Q: What is the target?

A: It is a DNA-binding response regulator from Actinomycetota, possibly just one domain of it. The site is a mostly helical surface with adjoining loops, mixing charged and small or aliphatic side chains.

Q: The binder is an antibody Fv, numbered sequentially along each chain.

Here is the target: MTRVVAFVPDLMDRSRLMGTPGLELADRLEDLQAAATGAQLVLIDLSRPGALEVVPSLAPTPVIGFASHVDRDLLAAARRAGCARAVPRSTVLARRDGLERLLDDQSEDGPA

Here is the starting design: VH: QVQLVQSGAEVKKPGASVKVSCKASGYIGDNFFPHWVRQAPGQGLEWIGEFIPKFNLKNYNEKFKSKATMTVDTSTNTAYMELSSLRSEDTAVYYCASDRNPSSDDLESYWGQGTLVTVSS VL: DIQMTQSPSSLSASVGDRVTITCSASSSAELYYWYQQKPGKAPKLLIYDASKLQSGVPSRFSGSGSGTDYTFTISSLQPEDIATYYCQQFSNLTFTFGQGTKVEIK

Backbone model:
């Protein structure tokens, strides 16, 4: 089973992700590193204060970060922080039952 | 127009500390993301680290993690690098640099003029 | 840490010659750059994203490669191209420079 740990505090986004096999929701950002132990993937809402700052501490676990598609600086900086992918929020929600497959998509996420 | 202007040359004794500054014009708010690079006389380039103050993100080359401390004053867009416990092998030209254009999403490379730090007894 | 091997360490060539410099790394790159540095000057970016020329850089400069192996070419060496050239890679949250290649005219 692919174990995904997710920090997604938005209630509507959480609702859309609930029931995804292997997905665990972390309630607080400071709990994410410990919750991610042994995870195959971390999903993180980068729009939240302090979220990007945590990403380096999650290595070597692959991280998919998401934000609004208009937050170009944030999505670009996510790659510099160590995200394997940095994608629009809609991309995550559209592919929620196959999140690990986003790691295989090599489309450009935007440089810093 | 982007310009990175560094502080002047320093001469230090072993064991001392030094703080090099890099004033960046052309950046607004917290959008100056400096890199620090050094070059010992006759040697190649070594990357020390980068600081992204907008997101409070610092990446250090492991070699320099206990030697260098990077900060940025975002009100003046002045980057600082402090080197501690200086030894003779720390003698080098220290550069600040940026790889981002403050006016667009395009990658652009800007470098300061370099600061010579000489460590001698 | 990432090991970067840049070859050759120095070369001499005639004006008009094709010059090729290679870089190999122990880990695959996420970002890749080539720099030119003249004595007493800061490095100047020539190529980013492995193959894209920076604005104002002459077309005789080119780069290629992917993964761990990258190549930099000067198609027709000019006297003003005397410099040391460096590759630079970003991987594992770290930027790493190659050792440099000193290019001279014979």
């Amino acid at each position: 089973m692919t174990r995904v740990v997710a920090f997604v505090p938005d209630l509507m986004d959480r609702s859309r992700l609930m029931g995804t096999p292997g997905l665990e929701l972390a309630d607080r950002l400071e709990d994410l590193q410990a919750a991610a132990t042994g995870a195959q993937l971390v999903l993180i809402d980068l729009s939240r204060p302090g979220a990007l700052e945590v990403v380096p501490s999650l290595a070597p676990t692959p991280v998919i970060g998401f934000a609004s598609h208009v937050d170009r600086d944030l999505l670009a900086a996510a790659r510099r922080a160590g995200c394997a992918r940095a994608v629009p929020r809609s991309t995550v929600l559209a592919r929620r039952d196959g999140l690990e497959r986003l790691l295989d998509d090599q489309s450009e996420d935007g440089p810093a | 127009q982007v310009q990175l202007v560094q502080s002047g040359a320093e001469v230090k004794k072993p064991g001392a500390s030094v703080k090099v500054s890099c004033k960046a014009s052309g950046y607004i708010g917290d959008n100056f993301f400096p890199h620090w690079v050094r070059q010992a006389p006759g040697q190649g380039l070594e990357w020390i680290g980068e600081f992204i103050p907008k997101f409070n993100l610092k990446n250090y080359n492991e070699k320099f993690k206990s030697k260098a401390t990077m900060t940025v004053d975002t009100s003046t867009n002045t980057a600082y690098m402090e080197l501690s416990s200086l030894r003779s092998e720390d003698t080098a030209v220290y550069y600040c640099a940026s790889d981002r254009n403050p006016s667009s999403d395009d990658l652009e490379s800007y470098w300061g003029q370099g600061t010579l730090v000489t460590v001698s007894s | 840490d990432i090991q970067m091997t840049q070859s050759p360490s120095s070369l001499s060539a005639s004006v008009g010659d094709r010059v090729t410099i290679t870089c190999s790394a122990s880990s695959s790159a996420e970002l890749y750059y080539w720099y030119q540095q003249k004595p007493g000057k800061a490095p100047k970016l020539l190529i980013y994203d492995a193959s894209k020329l920076q604005s104002g850089v002459p077309s005789r400069f080119s780069g290629s490669g992917s993964g761990t192996d990258y190549t930099f070419t000067i198609s027709s060496l000019q006297p003003e191209d005397i410099a040391t050239y460096y590759c630079q890679q970003f991987s594992n949250l770290t930027f790493t420079f190659g050792q440099g290649t000193k290019v001279e005219i014979k």

How do they meet?

A: VH Phe55 lies against target Leu52, Asp73, Leu74 and Ala77. Target Arg80 forms salt bridges with VH Glu50 and Asp99 and touches VL Phe90 and Phe95. All structures and binding effects here are computed estimates, untested by experiment. Each variant is compared with the template, the best design so far.

Q: Does VH phenylalanine 55 to glycine, with VL leucine 93 to valine, reduce binding?

A: Yes, predicted binding falls, so the template stays. Glycine removes the ring, and valine shortens a side chain touching target Pro56 and Ala81. Lost hydrophobic contact is plausible, but the variant has no reliable pose, and neither edit can be blamed alone.

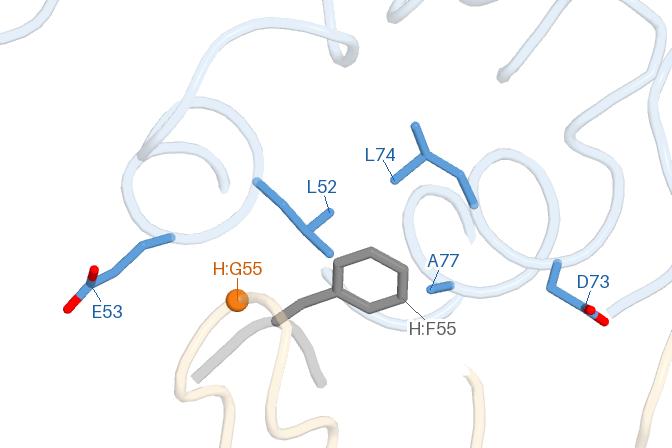
VH phenylalanine 55 to glycine near target Leu52, Leu74 and Ala77, with the old side chain gray, the new orange and target residues blue. Dashes in these pictures mark polar contacts in a single prediction; a bond that most other predictions lack is treated as absent in the text.

Q: In what direction, if any, would VH phenylalanine 55 to tyrosine move binding?

A: Downward, by prediction, and the edit is dropped. The added hydroxyl may be hard to accommodate in this template's largely nonpolar contact, but the pose is too uncertain to tell.

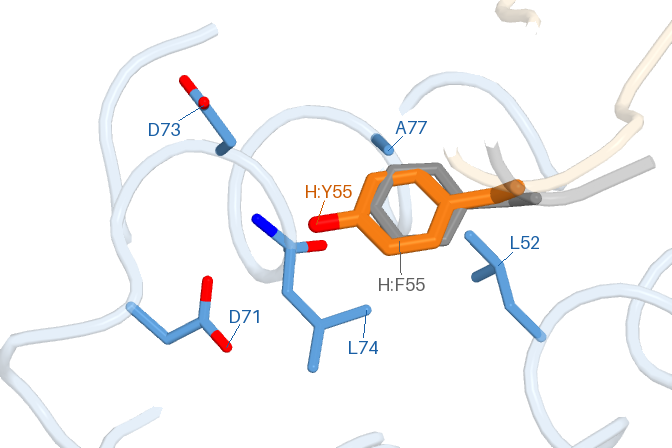
VH phenylalanine 55 to tyrosine near target Leu52, Asp73 and Leu74.

Q: Any binding penalty from VH leucine 107 to isoleucine with VL leucine 31 to glutamate?

A: None; it's a predicted bonus, and both enter the template. VL Leu31 only grazes target Arg80, whereas glutamate forms a salt bridge with it. VH residue 107 makes no lasting contact either way. The charge pairing may help, though the edits aren't tested separately.

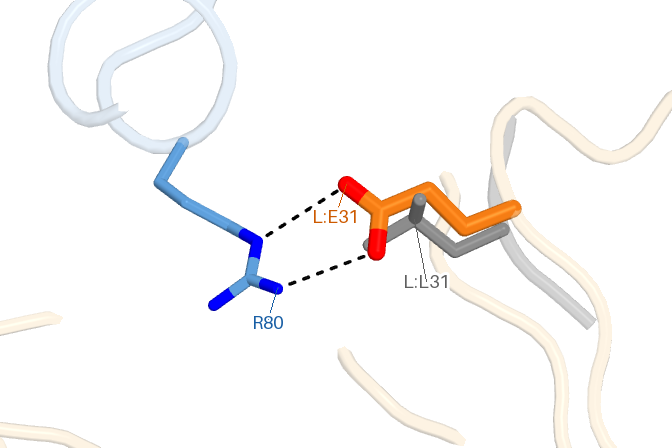
VL leucine 31 to glutamate beside target Arg80.

Q: I'm deciding whether to order the VH aspartate 99 to glutamate variant. Does it bind better or worse than the template?

A: Better; predicted binding improves, and it becomes the template. Oddly, the longer acid loses its salt bridge to target Arg80. Among other shifts, VH Phe33 meets target Asp73 and VL Glu30 pairs with target Arg79, while VH Asp105 loses its bridge to target Arg72. These trades don't clearly explain the gain.

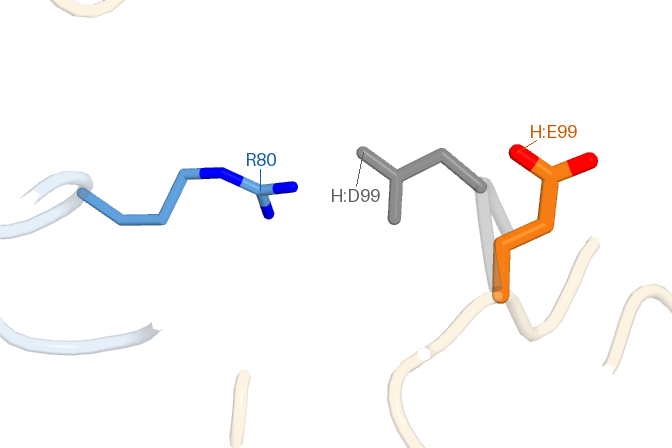
VH aspartate 99 to glutamate beside target Arg80.

Q: Is VL phenylalanine 95 to isoleucine an upgrade?

A: No, it's a large predicted downgrade, and isn't kept. The ring rests against target Arg80, probably offering a flat face that branched isoleucine cannot. No dependable pose emerges for the variant.

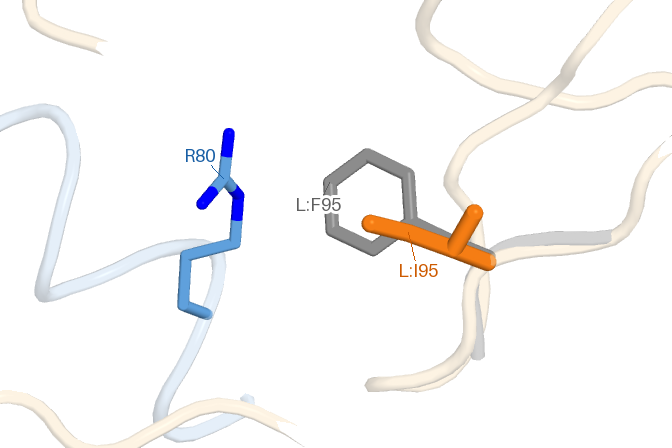
VL phenylalanine 95 to isoleucine beside target Arg80, overlaid on the earlier design's pose.

Q: Characterise the binding outcome of VH serine 103 to proline with VL glutamate 30 to glutamine.

A: Improved binding is predicted, and both carry forward. VH residue 103 trades a backbone hydrogen bond to target Arg72 for packing against Val70. VL residue 30 trades its salt bridge with target Arg79 for a hydrogen bond to the Cys83 backbone. VH Ile52 also gains contact with target Ala77 and Arg80, while VH Asn56 leaves target Glu53. Proline may stiffen its loop usefully, but the credit can't be divided.

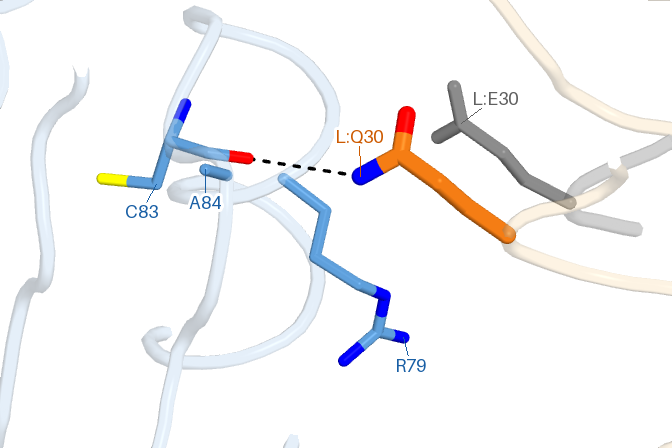
VL glutamate 30 to glutamine near target Arg79, Cys83 and Ala84.

Q: Does VH asparagine 59 to phenylalanine reduce binding?

A: Yes, sharply in the prediction, so asparagine stays. Its amide hydrogen-bonds to the backbone of target Arg80. Phenylalanine cannot do that and may crowd the spot, though its placement is uncertain.

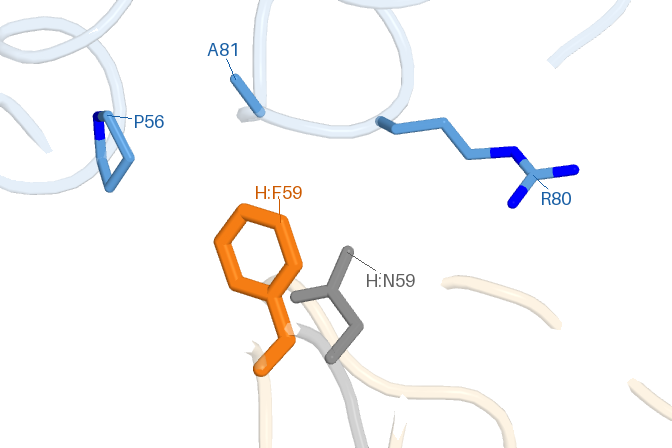
VH asparagine 59 to phenylalanine near target Pro56, Arg80 and Ala81.

Q: Which way, if any, would VH phenylalanine 55 to leucine move binding?

A: Far downward, as modelled, and the template stands. Leucine still touches target Leu52 but exchanges Leu74 and Ala77 for Glu53 and Ala81. VH Phe33, Ile52 and Leu57 also lose contacts. Hydrophobicity alone seems insufficient without the ring's shape.

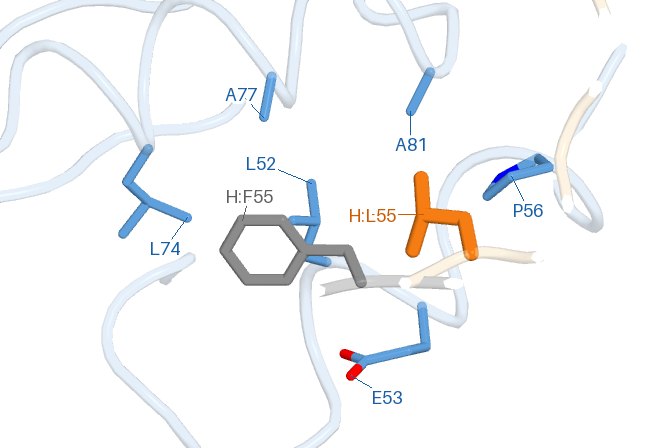
VH phenylalanine 55 to leucine among target Leu52, Glu53, Leu74, Ala77 and Ala81.

Q: Any penalty from VH asparagine 31 to aspartate?

A: Yes, a heavy predicted penalty, and it's discarded. A hydrogen bond to target Asp73 gives way to neighbouring negative charges. VH Arg100 and Asn101 lose contacts with that same aspartate, suggesting that repulsion unsettles the surrounding network.

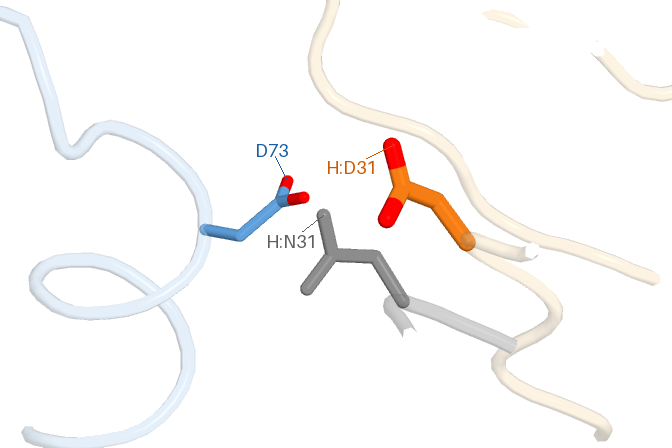
VH asparagine 31 to aspartate beside target Asp73.

Q: I'm considering ordering VH glutamate 50 to aspartate. Better or worse than the template?

A: Much worse; expected binding drops, so glutamate remains. It both lies against target Arg80 and forms a salt bridge with it. Aspartate keeps the charge but may lack the reach, which the unresolved pose can't confirm.

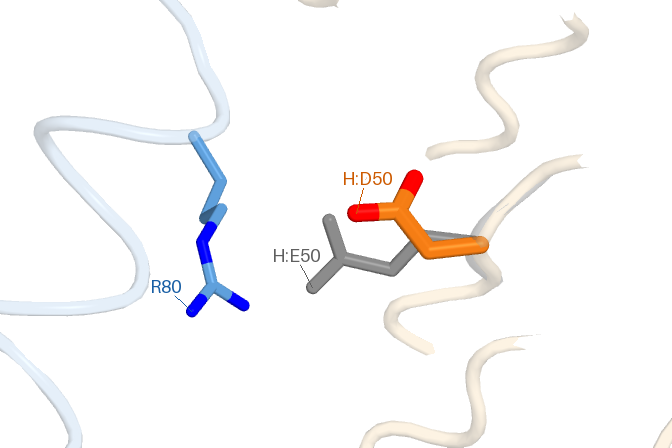
VH glutamate 50 to aspartate beside target Arg80.

Q: Is VH phenylalanine 55 to methionine, with VH proline 102 to methionine, an upgrade?

A: No, it's a steep computed downgrade, and neither is kept. Flexible side chains replace the ring on target Leu52, Leu74 and Ala77 and a proline whose backbone bonds to target Arg72. Either loss could matter, and the variant can't be placed reliably.

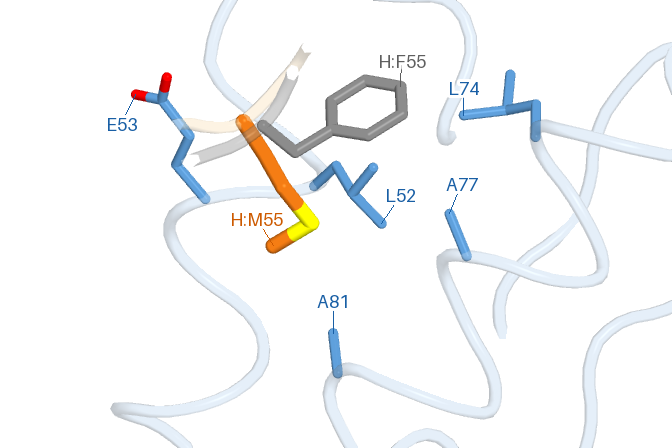
VH phenylalanine 55 to methionine near target Leu52, Leu74 and Ala77.

Q: Characterise the outcome of VH phenylalanine 55 to tyrosine on the current template.

A: Improved predicted binding, and tyrosine joins the template. It touches target Leu52, Leu74 and Ala77 just as phenylalanine does, so the contacts don't explain the gain. Since the same edit fares worse on the starting design, the intervening edits presumably change how the hydroxyl fits.

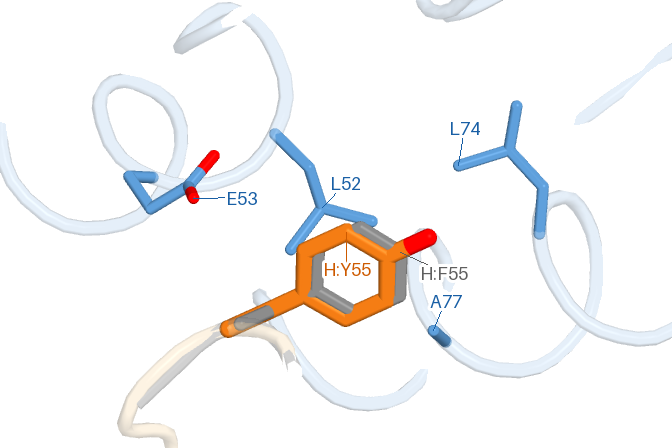
VH phenylalanine 55 to tyrosine near target Leu52, Glu53, Leu74 and Ala77.

Q: Does VH asparagine 101 to histidine reduce binding?

A: No, predicted binding holds, and the template is unchanged. Histidine keeps contact with target Arg72 and Asp73 and adds Ala76. A side-chain hydrogen bond to Asp73 gives way to one between backbones, apparently an even exchange.

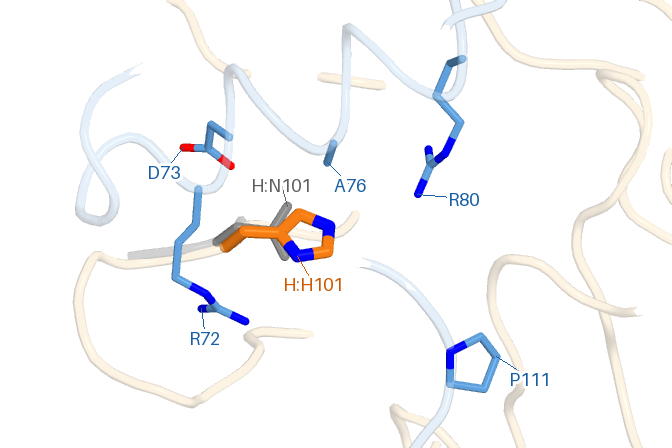
VH asparagine 101 to histidine near target Arg72, Asp73 and Ala76.

Q: In what direction would VH proline 102 to serine, with VL glutamine 30 to arginine, move binding?

A: Steeply downward, by prediction, so both are dropped. Serine preserves the backbone bond to target Arg72, while arginine leaves target Cys83 for Gln106. VH Asn31 loses target Asp73, and VH Glu99 loses a bridge to target Arg80 that it makes in the current template. A looser loop or added positive charge near the target's arginines could be responsible.

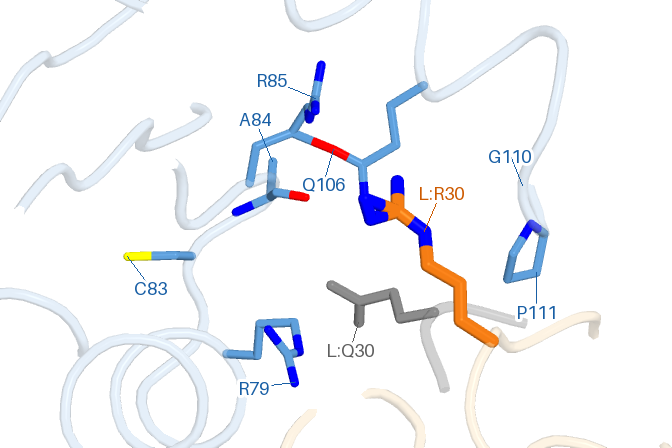
VL glutamine 30 to arginine near target Arg79, Cys83 and Gln106.

Q: Any penalty from VH proline 102 to leucine with VH aspartate 105 to glycine?

A: None predicted, and no bonus either, so the template stays. Backbone hydrogen bonds from VH residues 102, 104 and 106 to target Arg72 disappear, and VH residue 105 only brushes it either way. Those bonds may contribute little, or the edits may offset each other.

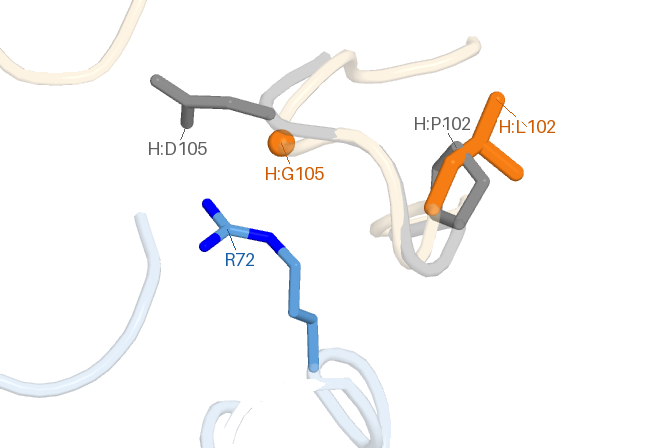
VH proline 102 to leucine and aspartate 105 to glycine beside target Arg72.

Q: Suppose I order VL asparagine 92 to glycine. Better or worse?

A: Neither; predicted binding is about the same, and it isn't adopted. Neither residue steadily touches the target, which probably explains the indifference.

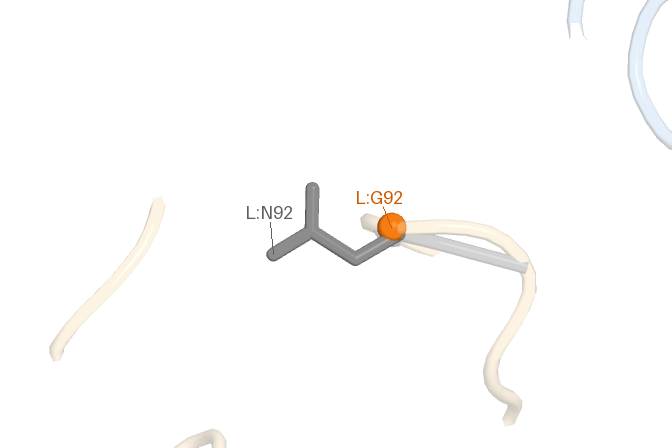
VL asparagine 92 to glycine, with no target residue close enough to draw.

Q: Is VH asparagine 31 to aspartate, with VH asparagine 101 to histidine, an upgrade?

A: No, it's a predicted sideways move, and the template stands. VH Asp31 rests against target Asp73 despite their like charges, and VH His101 again reaches target Ala76. Histidine, neutral in outcome alone, appears to cancel the aspartate's large penalty, perhaps by holding Asp73 through backbone bonds.

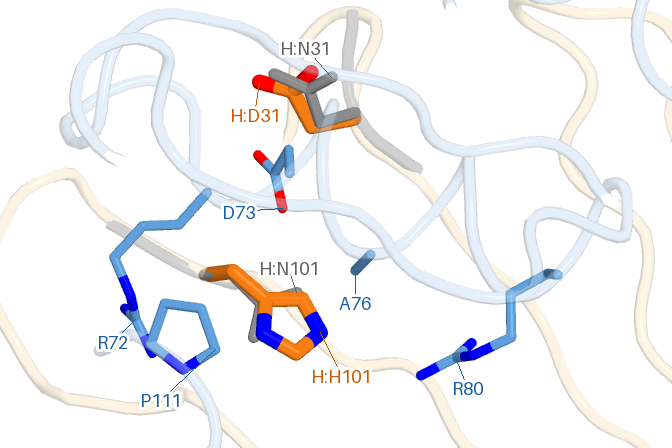
VH asparagine 101 to histidine and asparagine 31 to aspartate near target Arg72, Asp73 and Ala76.

Q: Which design is best overall?

A: The one combining VH phenylalanine 55 to tyrosine, aspartate 99 to glutamate, serine 103 to proline and leucine 107 to isoleucine with VL glutamate 30 to glutamine and leucine 31 to glutamate. It is predicted to bind far better than the start, with a confidently modelled interface.

Its sequence is: VH: QVQLVQSGAEVKKPGASVKVSCKASGYIGDNFFPHWVRQAPGQGLEWIGEFIPKYNLKNYNEKFKSKATMTVDTSTNTAYMELSSLRSEDTAVYYCASERNPPSDDIESYWGQGTLVTVSS VL: DIQMTQSPSSLSASVGDRVTITCSASSSAQEYYWYQQKPGKAPKLLIYDASKLQSGVPSRFSGSGSGTDYTFTISSLQPEDIATYYCQQFSNLTFTFGQGTKVEIK

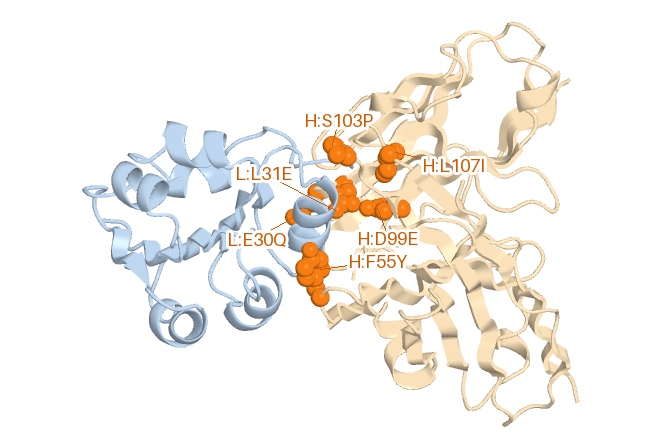
The final complex, with the target pale blue, the binder pale orange and side chains that differ from the start as orange spheres.

Q: What does this target want from a binder?

A: The predictions favor surrounding target Arg80 with glutamates at VH 50, VH 99 and VL 31, aromatic rings at VL 90 and 95, and VH Asn59 bonding to its backbone. For target Leu52, Leu74 and Ala77 they favor an aromatic ring at VH 55, with tyrosine preferred only in the later template. Target Asp73 suits hydrogen-bond donors and positive charge, supplied by VH Asn31, Asn101 and Arg100. VH Pro103 and VL Gln30 are favored as a pair, while the bonds to target Arg72 look more negotiable.

The predictions argue against shortening VH Glu50, removing the ring at VH 55 or VL 95, putting a bulky nonpolar group at VH 59, or placing an acid at VH 31 without the accompanying VH His101.